A minibinder against a tetratricopeptide repeat protein from Bacilli

The target is a protein from Bacilli containing a tetratricopeptide repeat group 5 domain, a type of fold built from paired helices. The site considered here lies mostly on its first two helices and mixes hydrophobic, polar and charged side chains.

Target sequence: MSSEELEDALLGLGSTYRTLGEYEKSKQIFLKGMETYPDNKAIQTFYAMTLYNLKEHSKAMEILLNCLTETTKDPAILSYRKAIDFYSNQLDRLWK

Starting binder, 90 residues: DKSKSEIIEEILDALDDLAKNFKDSEIRRKIRKVKDSLEDNGSVDELDLMLLFGKVWKEAWNDEDLEKIGFVAKQNLKLEELNEELKEAQ

A model of the two together, with the target as the first chain:
């Protein structure tokens, strides 16, 4: 028996709350989905969109950059993986 | 298992809350169908999920975005409509 239907339900509910403007409810659904299905990159991606709506832009970017490096097959992106991982949780840092 | 039971309860709670946002009887009926499947079987039919969320997302998402996320559900619904029309023609 596959968990795909439950993962799809969580994705649908979180996305529906987001399109209704219920961003905190969307966030809570996606957080629960990520706790239960941490390998589902679609849930992580839509969670980041909800975080963007909530003005948590740095966290949204971190999640998307992690998703990018974890799923990409593009050799150019892969050649920069260590740098992307290094910057992904430091986006608010001011560089000189 | 325990994590599956916990997530099913979260989904049921969210579906109850979601229903309060809609007066449309068809949306509420689709929500009920998904809830019943979860309560009875611990699972949901993928087509029922896609039909529910496709109807809710219609005004918020353009057709191109629906194709990227819900295209399979839209195609399956179209095939069901065509199949019913073929049965009526026989």
């Amino acid at each position: 028996m596959s968990s795909e239907e439950l993962e799809d339900a969580l994705l649908g509910l979180g996305s529906t709350y987001r399109t209704l403007g219920e961003y905190e409810k969307s966030k809570q659904i996606f957080l629960k989905g990520m706790e239960t299905y941490p390998d589902n990159k679609a849930i992580q991606t839509f969670y980041a969109m909800t975080l963007y709506n909530l003005k948590e832009h740095s966290k949204a970017m971190e999640i998307l950059l992690n998703c990018l490096t974890e799923t990409t097959k593009d050799p150019a992106i892969l050649s920069y993986r260590k740098a992307i991982d290094f910057y992904s949780n430091q986006l608010d840092r001011l560089w000189k | 298992d325990k994590s599956k039971s916990e997530i099913i309860e979260e989904i049921l709670d969210a579906l109850d809350d979601l229903a309060k946002n809609f007066k449309d009887s068809e949306i509420r009926r689709k929500i009920r169908k998904v809830k019943d499947s979860l309560e009875d079987n611990g699972s949901v039919d993928e087509l029922d999920l896609m039909l529910l969320f496709g109807k809710v997302w219609k005004e918020a998402w353009n057709d191109e975005d629906l194709e990227k996320i819900g295209f399979v559900a839209k195609q399956n619904l179209k095939l069901e409509e065509l199949n019913e029309e073929l049965k009526e023609a026989q």

The structures and outcomes below are all predictions from a model, and none has been checked by experiment. Each variant is compared with the parent, meaning the best design up to that point. The starting binder has no reliably predicted position on the target.

The first variant swaps Val56Gln in the binder's third helix, and computed binding goes down. A small hydrophobic side chain becomes longer and polar, but neither design docks reliably, so no contact can explain the difference. Val56 stays.

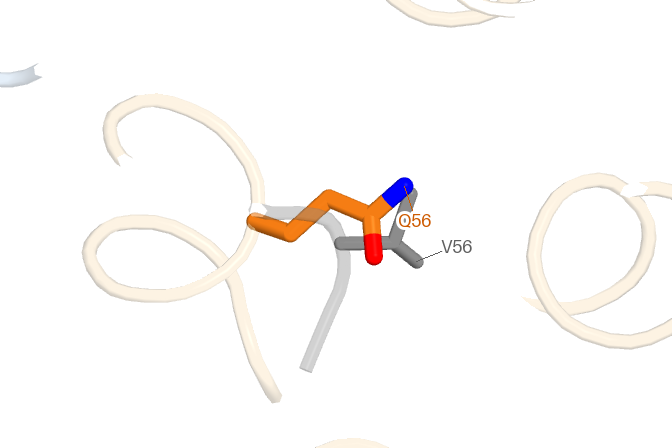
The Val56Gln swap on overlaid binders, with no target residue near enough to draw; close-ups show old side chains in gray, new ones in orange and target residues in blue. In every panel, a dashed line is a polar contact in that particular model; the discussion ignores those that don't recur across predictions.

With Trp61Phe, in a binder loop, predicted affinity increases. The complex now takes a definite shape, with Phe61 resting against target Thr19. The smaller ring may fit there more easily than tryptophan's double ring, although there is no dependable earlier arrangement to compare. This variant becomes the parent.

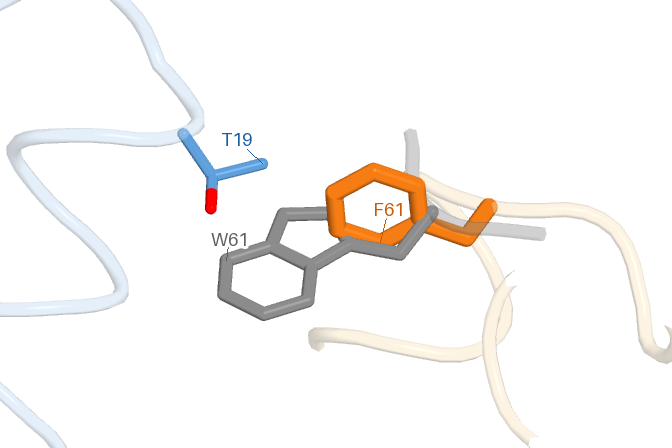
Trp61Phe on overlaid binders, beside target Thr19.

Lys4Glu, in the binder's first helix, makes the modelled interaction much weaker. The lysine lay against target Leu6, and with glutamate the docking becomes uncertain. The target's first helix begins with several acidic residues, which plausibly favor a positive neighbor over a negative one.

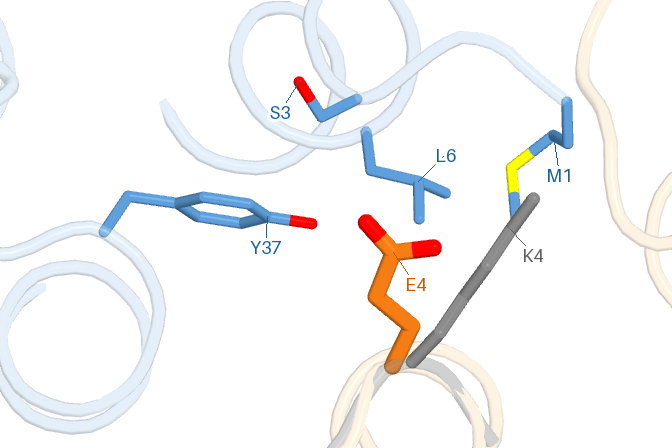
Lys4Glu with target Met1, Ser3, Leu6 and Tyr37.

Lys4Leu at the same position gives weaker predicted binding. Leucine only grazes target Leu6, and binder Trp57 loses its hydrogen bond to target Thr16. Hydrophobicity alone is evidently insufficient. Both results suggest that lysine's long reach, its charge or both are useful, and it is retained.

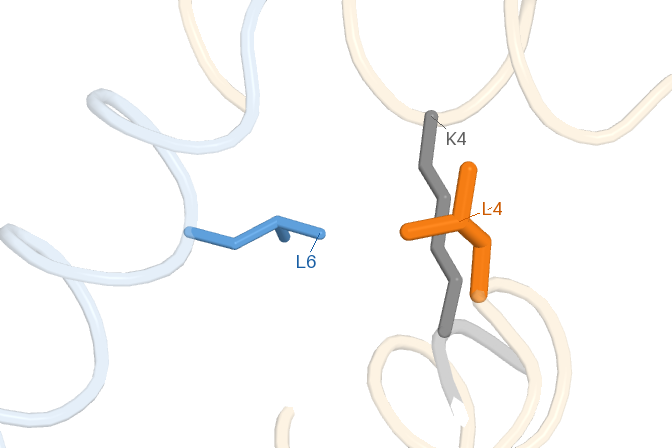
Lys4Leu beside target Leu6.

A variant combining Asn21Leu in the first helix with Leu49Lys and Trp57Asn in the third is much less likely to bind, by the model. In the parent, Asn21 brushes target Leu20, Leu49 lies on target Glu5, Asp8 and Ala9, and Trp57 meets target Ser15 and Thr16. No dependable docking remains. Losing two hydrophobic side chains from the interface is a plausible cause, but the swaps cannot be separated.

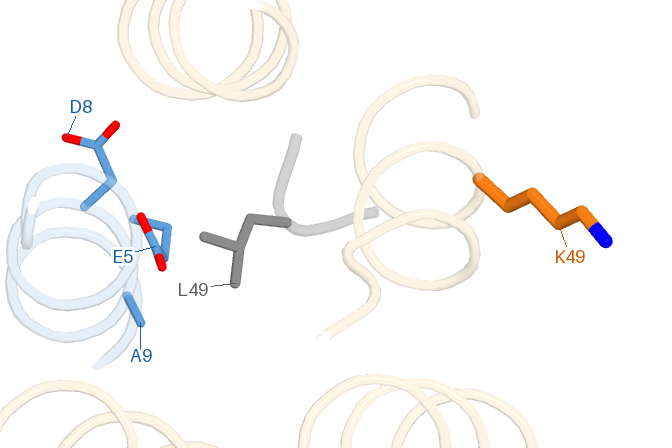
Leu49Lys overlaid on the parent complex, with target Glu5, Asp8 and Ala9.

Glu10Phe, Ala14Met and Leu18Phe, all in the binder's first helix, leave computed binding about level. Phe10 extends the old contact with target Lys32 to Leu10, Gln28 and Ile29. Met14 reaches target Ile29 but gives up alanine's contacts with Leu13 and Tyr17, which Phe18 now presses against, while binder Ile11 loses target Leu13. The added bulk seems to redistribute the packing without improving it, and the parent stands.

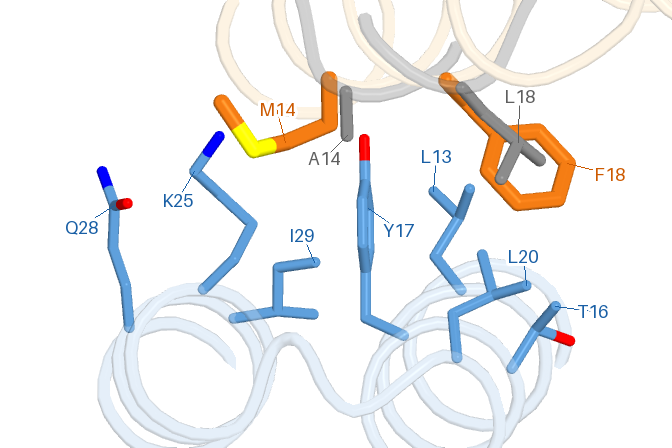
Leu18Phe and Ala14Met with target Leu13, Thr16, Tyr17, Leu20, Lys25, Gln28 and Ile29.

Pairing Phe22Pro, in a loop, with Leu38Phe, in the second helix, sharply decreases predicted affinity. The original residues make only glancing contact with target Leu20 and Leu6, respectively, yet the variant cannot be placed reliably. Such light contacts explain little, and the swaps may instead disturb the binder's own fold.

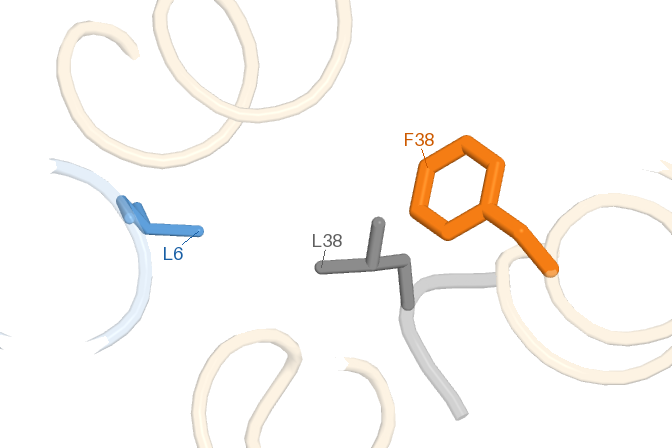
Leu38Phe overlaid on the parent complex, near target Leu6.

After Leu18Pro alone, the modelled interaction is far weaker. Binder Leu18 skims target Leu13, Thr16, Tyr17 and Leu20, whereas the proline variant finds no settled position. Proline cannot donate a backbone hydrogen bond and probably distorts the first helix where it faces the target.

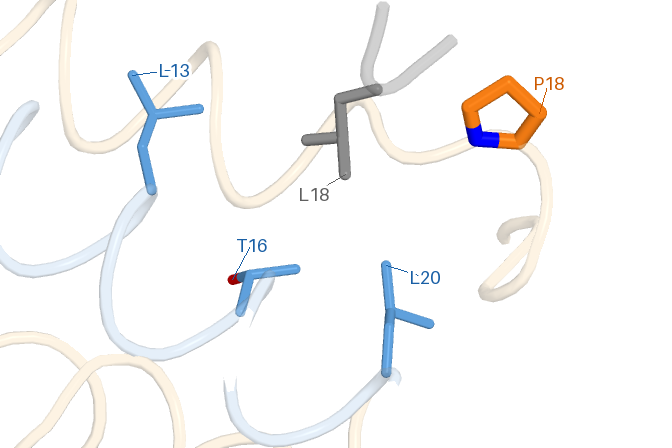
Leu18Pro overlaid on the parent complex, with target Leu13, Thr16 and Leu20.

Next come Ile7Glu and Ala14Ser in the first helix and Phe53Tyr in the third, and computed binding drops steeply. Ile7 had nestled among target Leu10, Lys32, Thr36 and Tyr37, Ala14 against target Leu13 and Tyr17, and Phe53 over target Gly12 and Leu13. Each swap adds polarity to a packed surface, which may be why the docking becomes uncertain, though none is tested alone.

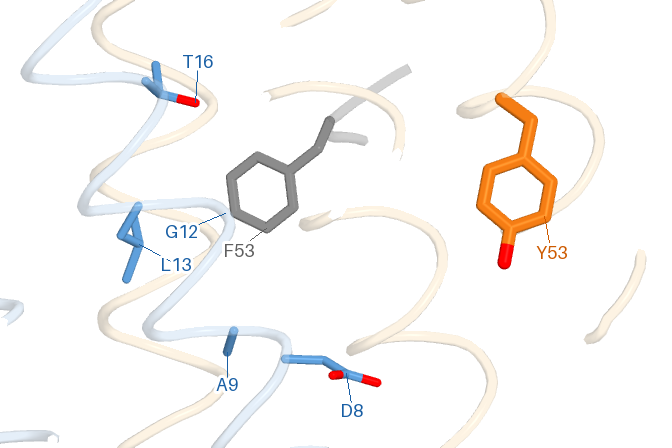
Phe53Tyr overlaid on the parent complex, with target Asp8, Ala9, Gly12, Leu13 and Thr16.

Phe53Trp by itself makes predicted binding much weaker, again without a dependable complex. Target Gly12 has no side chain, leaving a shallow space beside Leu13 that the phenylalanine ring covers. Tryptophan is probably too large for it, so Phe53 stays.

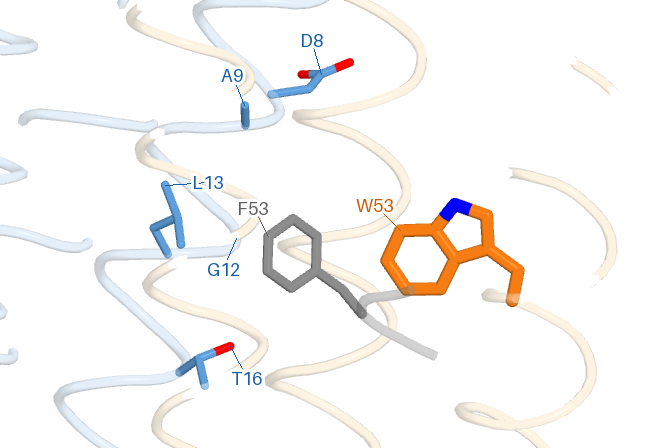
Phe53Trp overlaid on the parent complex, with target Asp8, Ala9, Gly12, Leu13 and Thr16.

With Leu15Phe and Leu18Met in the first helix and Phe61Val in the loop, the binder is far less likely to bind, by the model, and its placement is unresolved. Crowding at target Leu13, which Leu15 touches, could be responsible, as could removing the ring that rests on target Thr19. The part played by methionine at the lightly engaged position 18 is unknown.

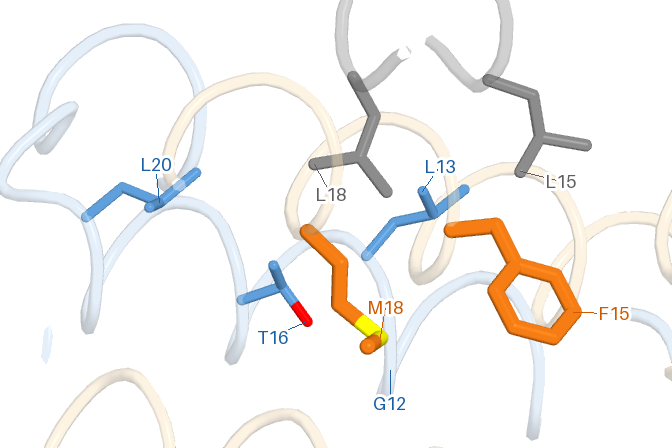
Leu18Met and Leu15Phe overlaid on the parent complex, with target Gly12, Leu13, Thr16 and Leu20.

Glu39Lys, Trp57Gln and Gln75His, in the second, third and fifth helices, together decrease predicted affinity. Binder positions 39 and 75 have no consistent target contact before or after. Gln57 still hydrogen bonds to target Thr16, but lies on Gly12 in place of Ser15, and the binder docks differently. This hints that tryptophan's broad surface matters beyond its hydrogen bond.

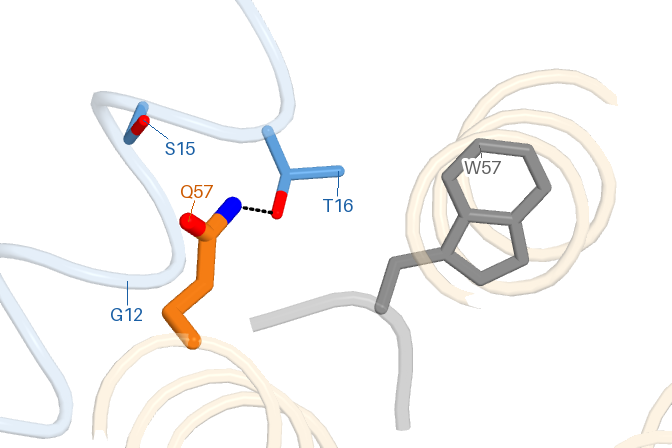
Trp57Gln on overlaid binders, with target Gly12, Ser15 and Thr16.

Two charge reversals, Lys30Glu in the second helix and Glu46Lys in the third, make the modelled interaction stronger. Position 30 stays clear of the target. Binder Glu46 hydrogen bonded to the backbone of target Glu5 but sat close to three like charges, Glu4, Glu5 and Asp8. Lys46 instead forms a salt bridge with target Glu4. Turning repulsion into attraction is the likeliest explanation, although the swap is not isolated and binder Gln90 also picks up contacts. Both swaps are carried forward.

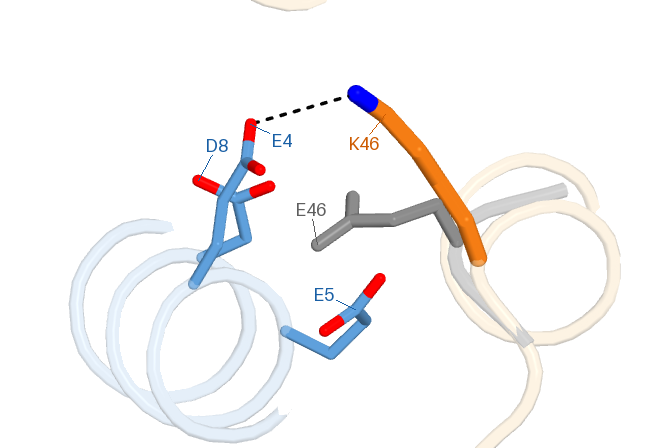
Glu46Lys with target Glu4, Glu5 and Asp8.

Computed binding goes up with Glu10Thr in the first helix. The glutamate lay against target Ile29 and Lys32. Threonine touches only Lys32, while neighboring binder Ile11 regains a contact with target Ala9 lost in the previous step. A compact side chain may let the helix seat better, even at the price of a negative charge near a lysine. This is the new parent.

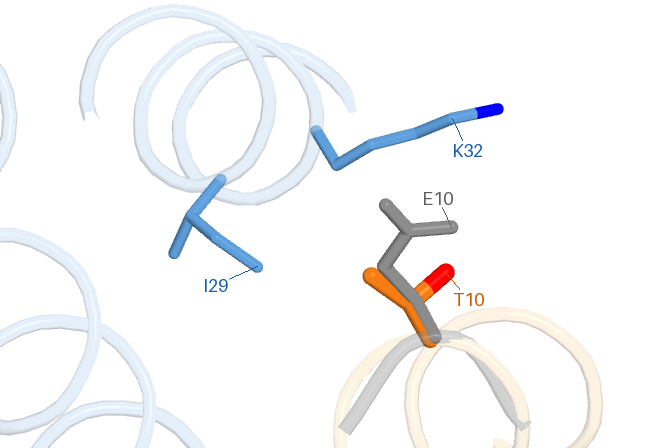
Glu10Thr with target Ile29 and Lys32.

Ile8Phe and Ile11Val in the first helix, joined by Val56Ile in the third, give much weaker predicted binding. Phe8 leaves target Leu6. Val11 keeps target Leu10 and Leu13 but no longer reaches Leu6 or Ala9, and Ile56 loosens the contact with target Thr16. A new salt bridge from binder Glu6 to target Lys32 does not compensate. Side-chain shape appears to matter even when all the residues remain hydrophobic.

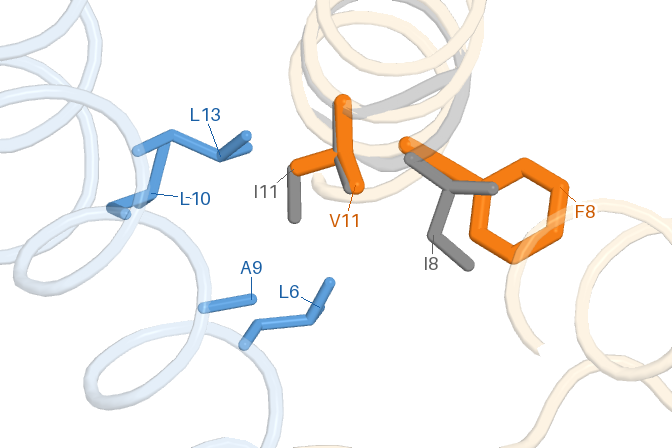
Ile11Val and Ile8Phe with target Leu6, Ala9, Leu10 and Leu13.

Predicted affinity increases with Ile27Val, Ala60Leu and Lys68Glu, in the second, third and fourth helices. Only position 60 meets the target: alanine hardly reached Thr19, whereas leucine settles on both Thr19 and Leu20. Filling this space probably helps, though the other swaps could act indirectly. The gain comes despite binder Trp57 losing its hydrogen bond to target Thr16, and all three swaps enter the parent.

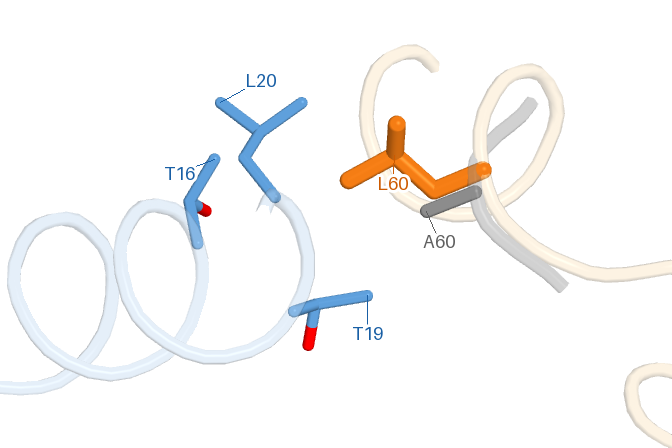
Ala60Leu with target Thr16, Thr19 and Leu20.

Leu18Arg, back in the first helix, makes the modelled interaction far weaker. Binder Leu18 now sits against target Thr16, and arginine leaves no reliable docking. Since phenylalanine was tolerated in an earlier combination, placing a charge in this largely nonpolar patch is a likelier problem than size alone.

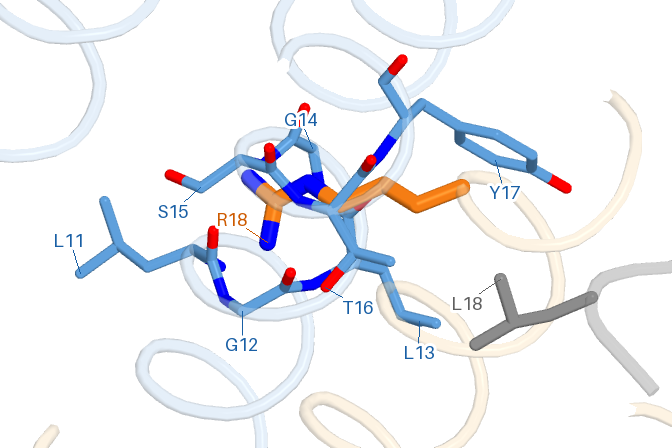
Leu18Arg overlaid on the parent complex, with target Leu11 through Tyr17, including Thr16.

When Thr10Met in the first helix accompanies Phe53His in the third, computed binding goes down. Met10 adds target Ile29 to the Lys32 contact, while His53 keeps target Gly12 but loses Leu13. The smaller, more polar ring may cover this patch poorly, or the longer residue at position 10 may undo threonine's benefit. Neither swap is kept.

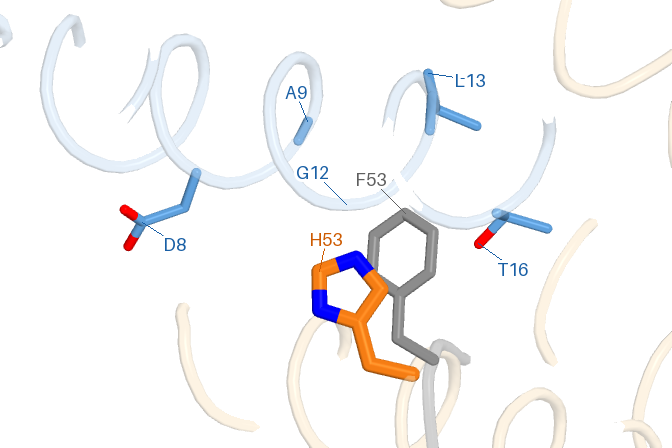
Phe53His with target Asp8, Ala9, Gly12, Leu13 and Thr16.

Leu49Met and Leu60Val, both in the third helix, yield a variant that is less likely to bind, by the model. Met49 holds on to target Ala9 but loses Glu5. Val60 touches the same target Thr19 and Leu20 as leucine, perhaps less fully. Either swap could be responsible, and both leucines stay.

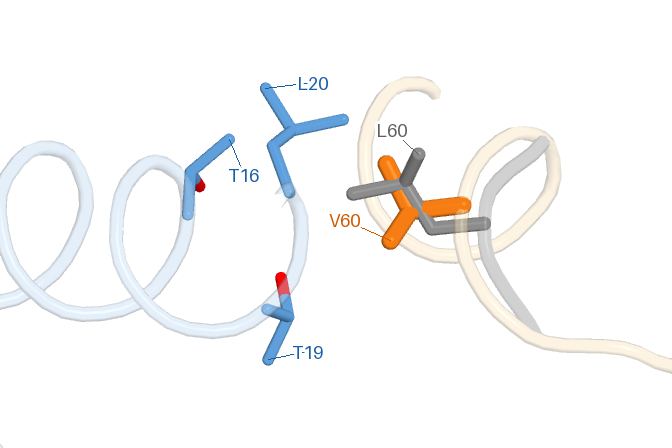
Leu60Val with target Thr16, Thr19 and Leu20.

The best design therefore carries Trp61Phe, Lys30Glu, Glu46Lys, Glu10Thr, Ile27Val, Ala60Leu and Lys68Glu. Its predicted binding is far stronger than that of the starting binder, and the model is confident of its interface.

Final binder: DKSKSEIIETILDALDDLAKNFKDSEVRREIRKVKDSLEDNGSVDKLDLMLLFGKVWKELFNDEDLEEIGFVAKQNLKLEELNEELKEAQ

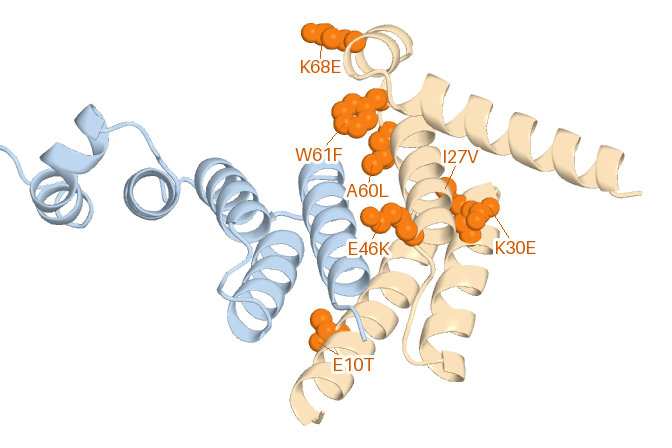
The final complex, with the target in pale blue, the binder in pale orange and side chains that differ from the start as orange spheres.

For this target, the predictions favor two binder helices presenting closely fitted hydrophobic side chains. On the first, Ile7, Ile8, Ile11 and Leu15 together cover target Leu6, Ala9, Leu10 and Leu13. A small Ala14 lies by target Tyr17, an uncharged Leu18 on target Thr16 and a compact Thr10 on target Lys32. On the third helix, Leu49 meets target Glu5 and Ala9, a ring the size of Phe53 covers target Gly12 and Leu13, and Val56, Trp57 and Leu60, with Phe61 just beyond, span target Ser15, Thr16, Thr19 and Leu20.

Charges are favored at the margins. Binder Lys4 and Lys46 suit the acidic start of the target, and binder Asp17 pairs with target Lys25 and hydrogen bonds to Tyr17, although it was never varied. The predictions argue against negative charge at binder positions 4 and 46, proline or arginine at 18, and tryptophan at 53 or 61. Less directly, they also discourage polar residues in the packed center and extra bulk that displaces well-fitted neighbors.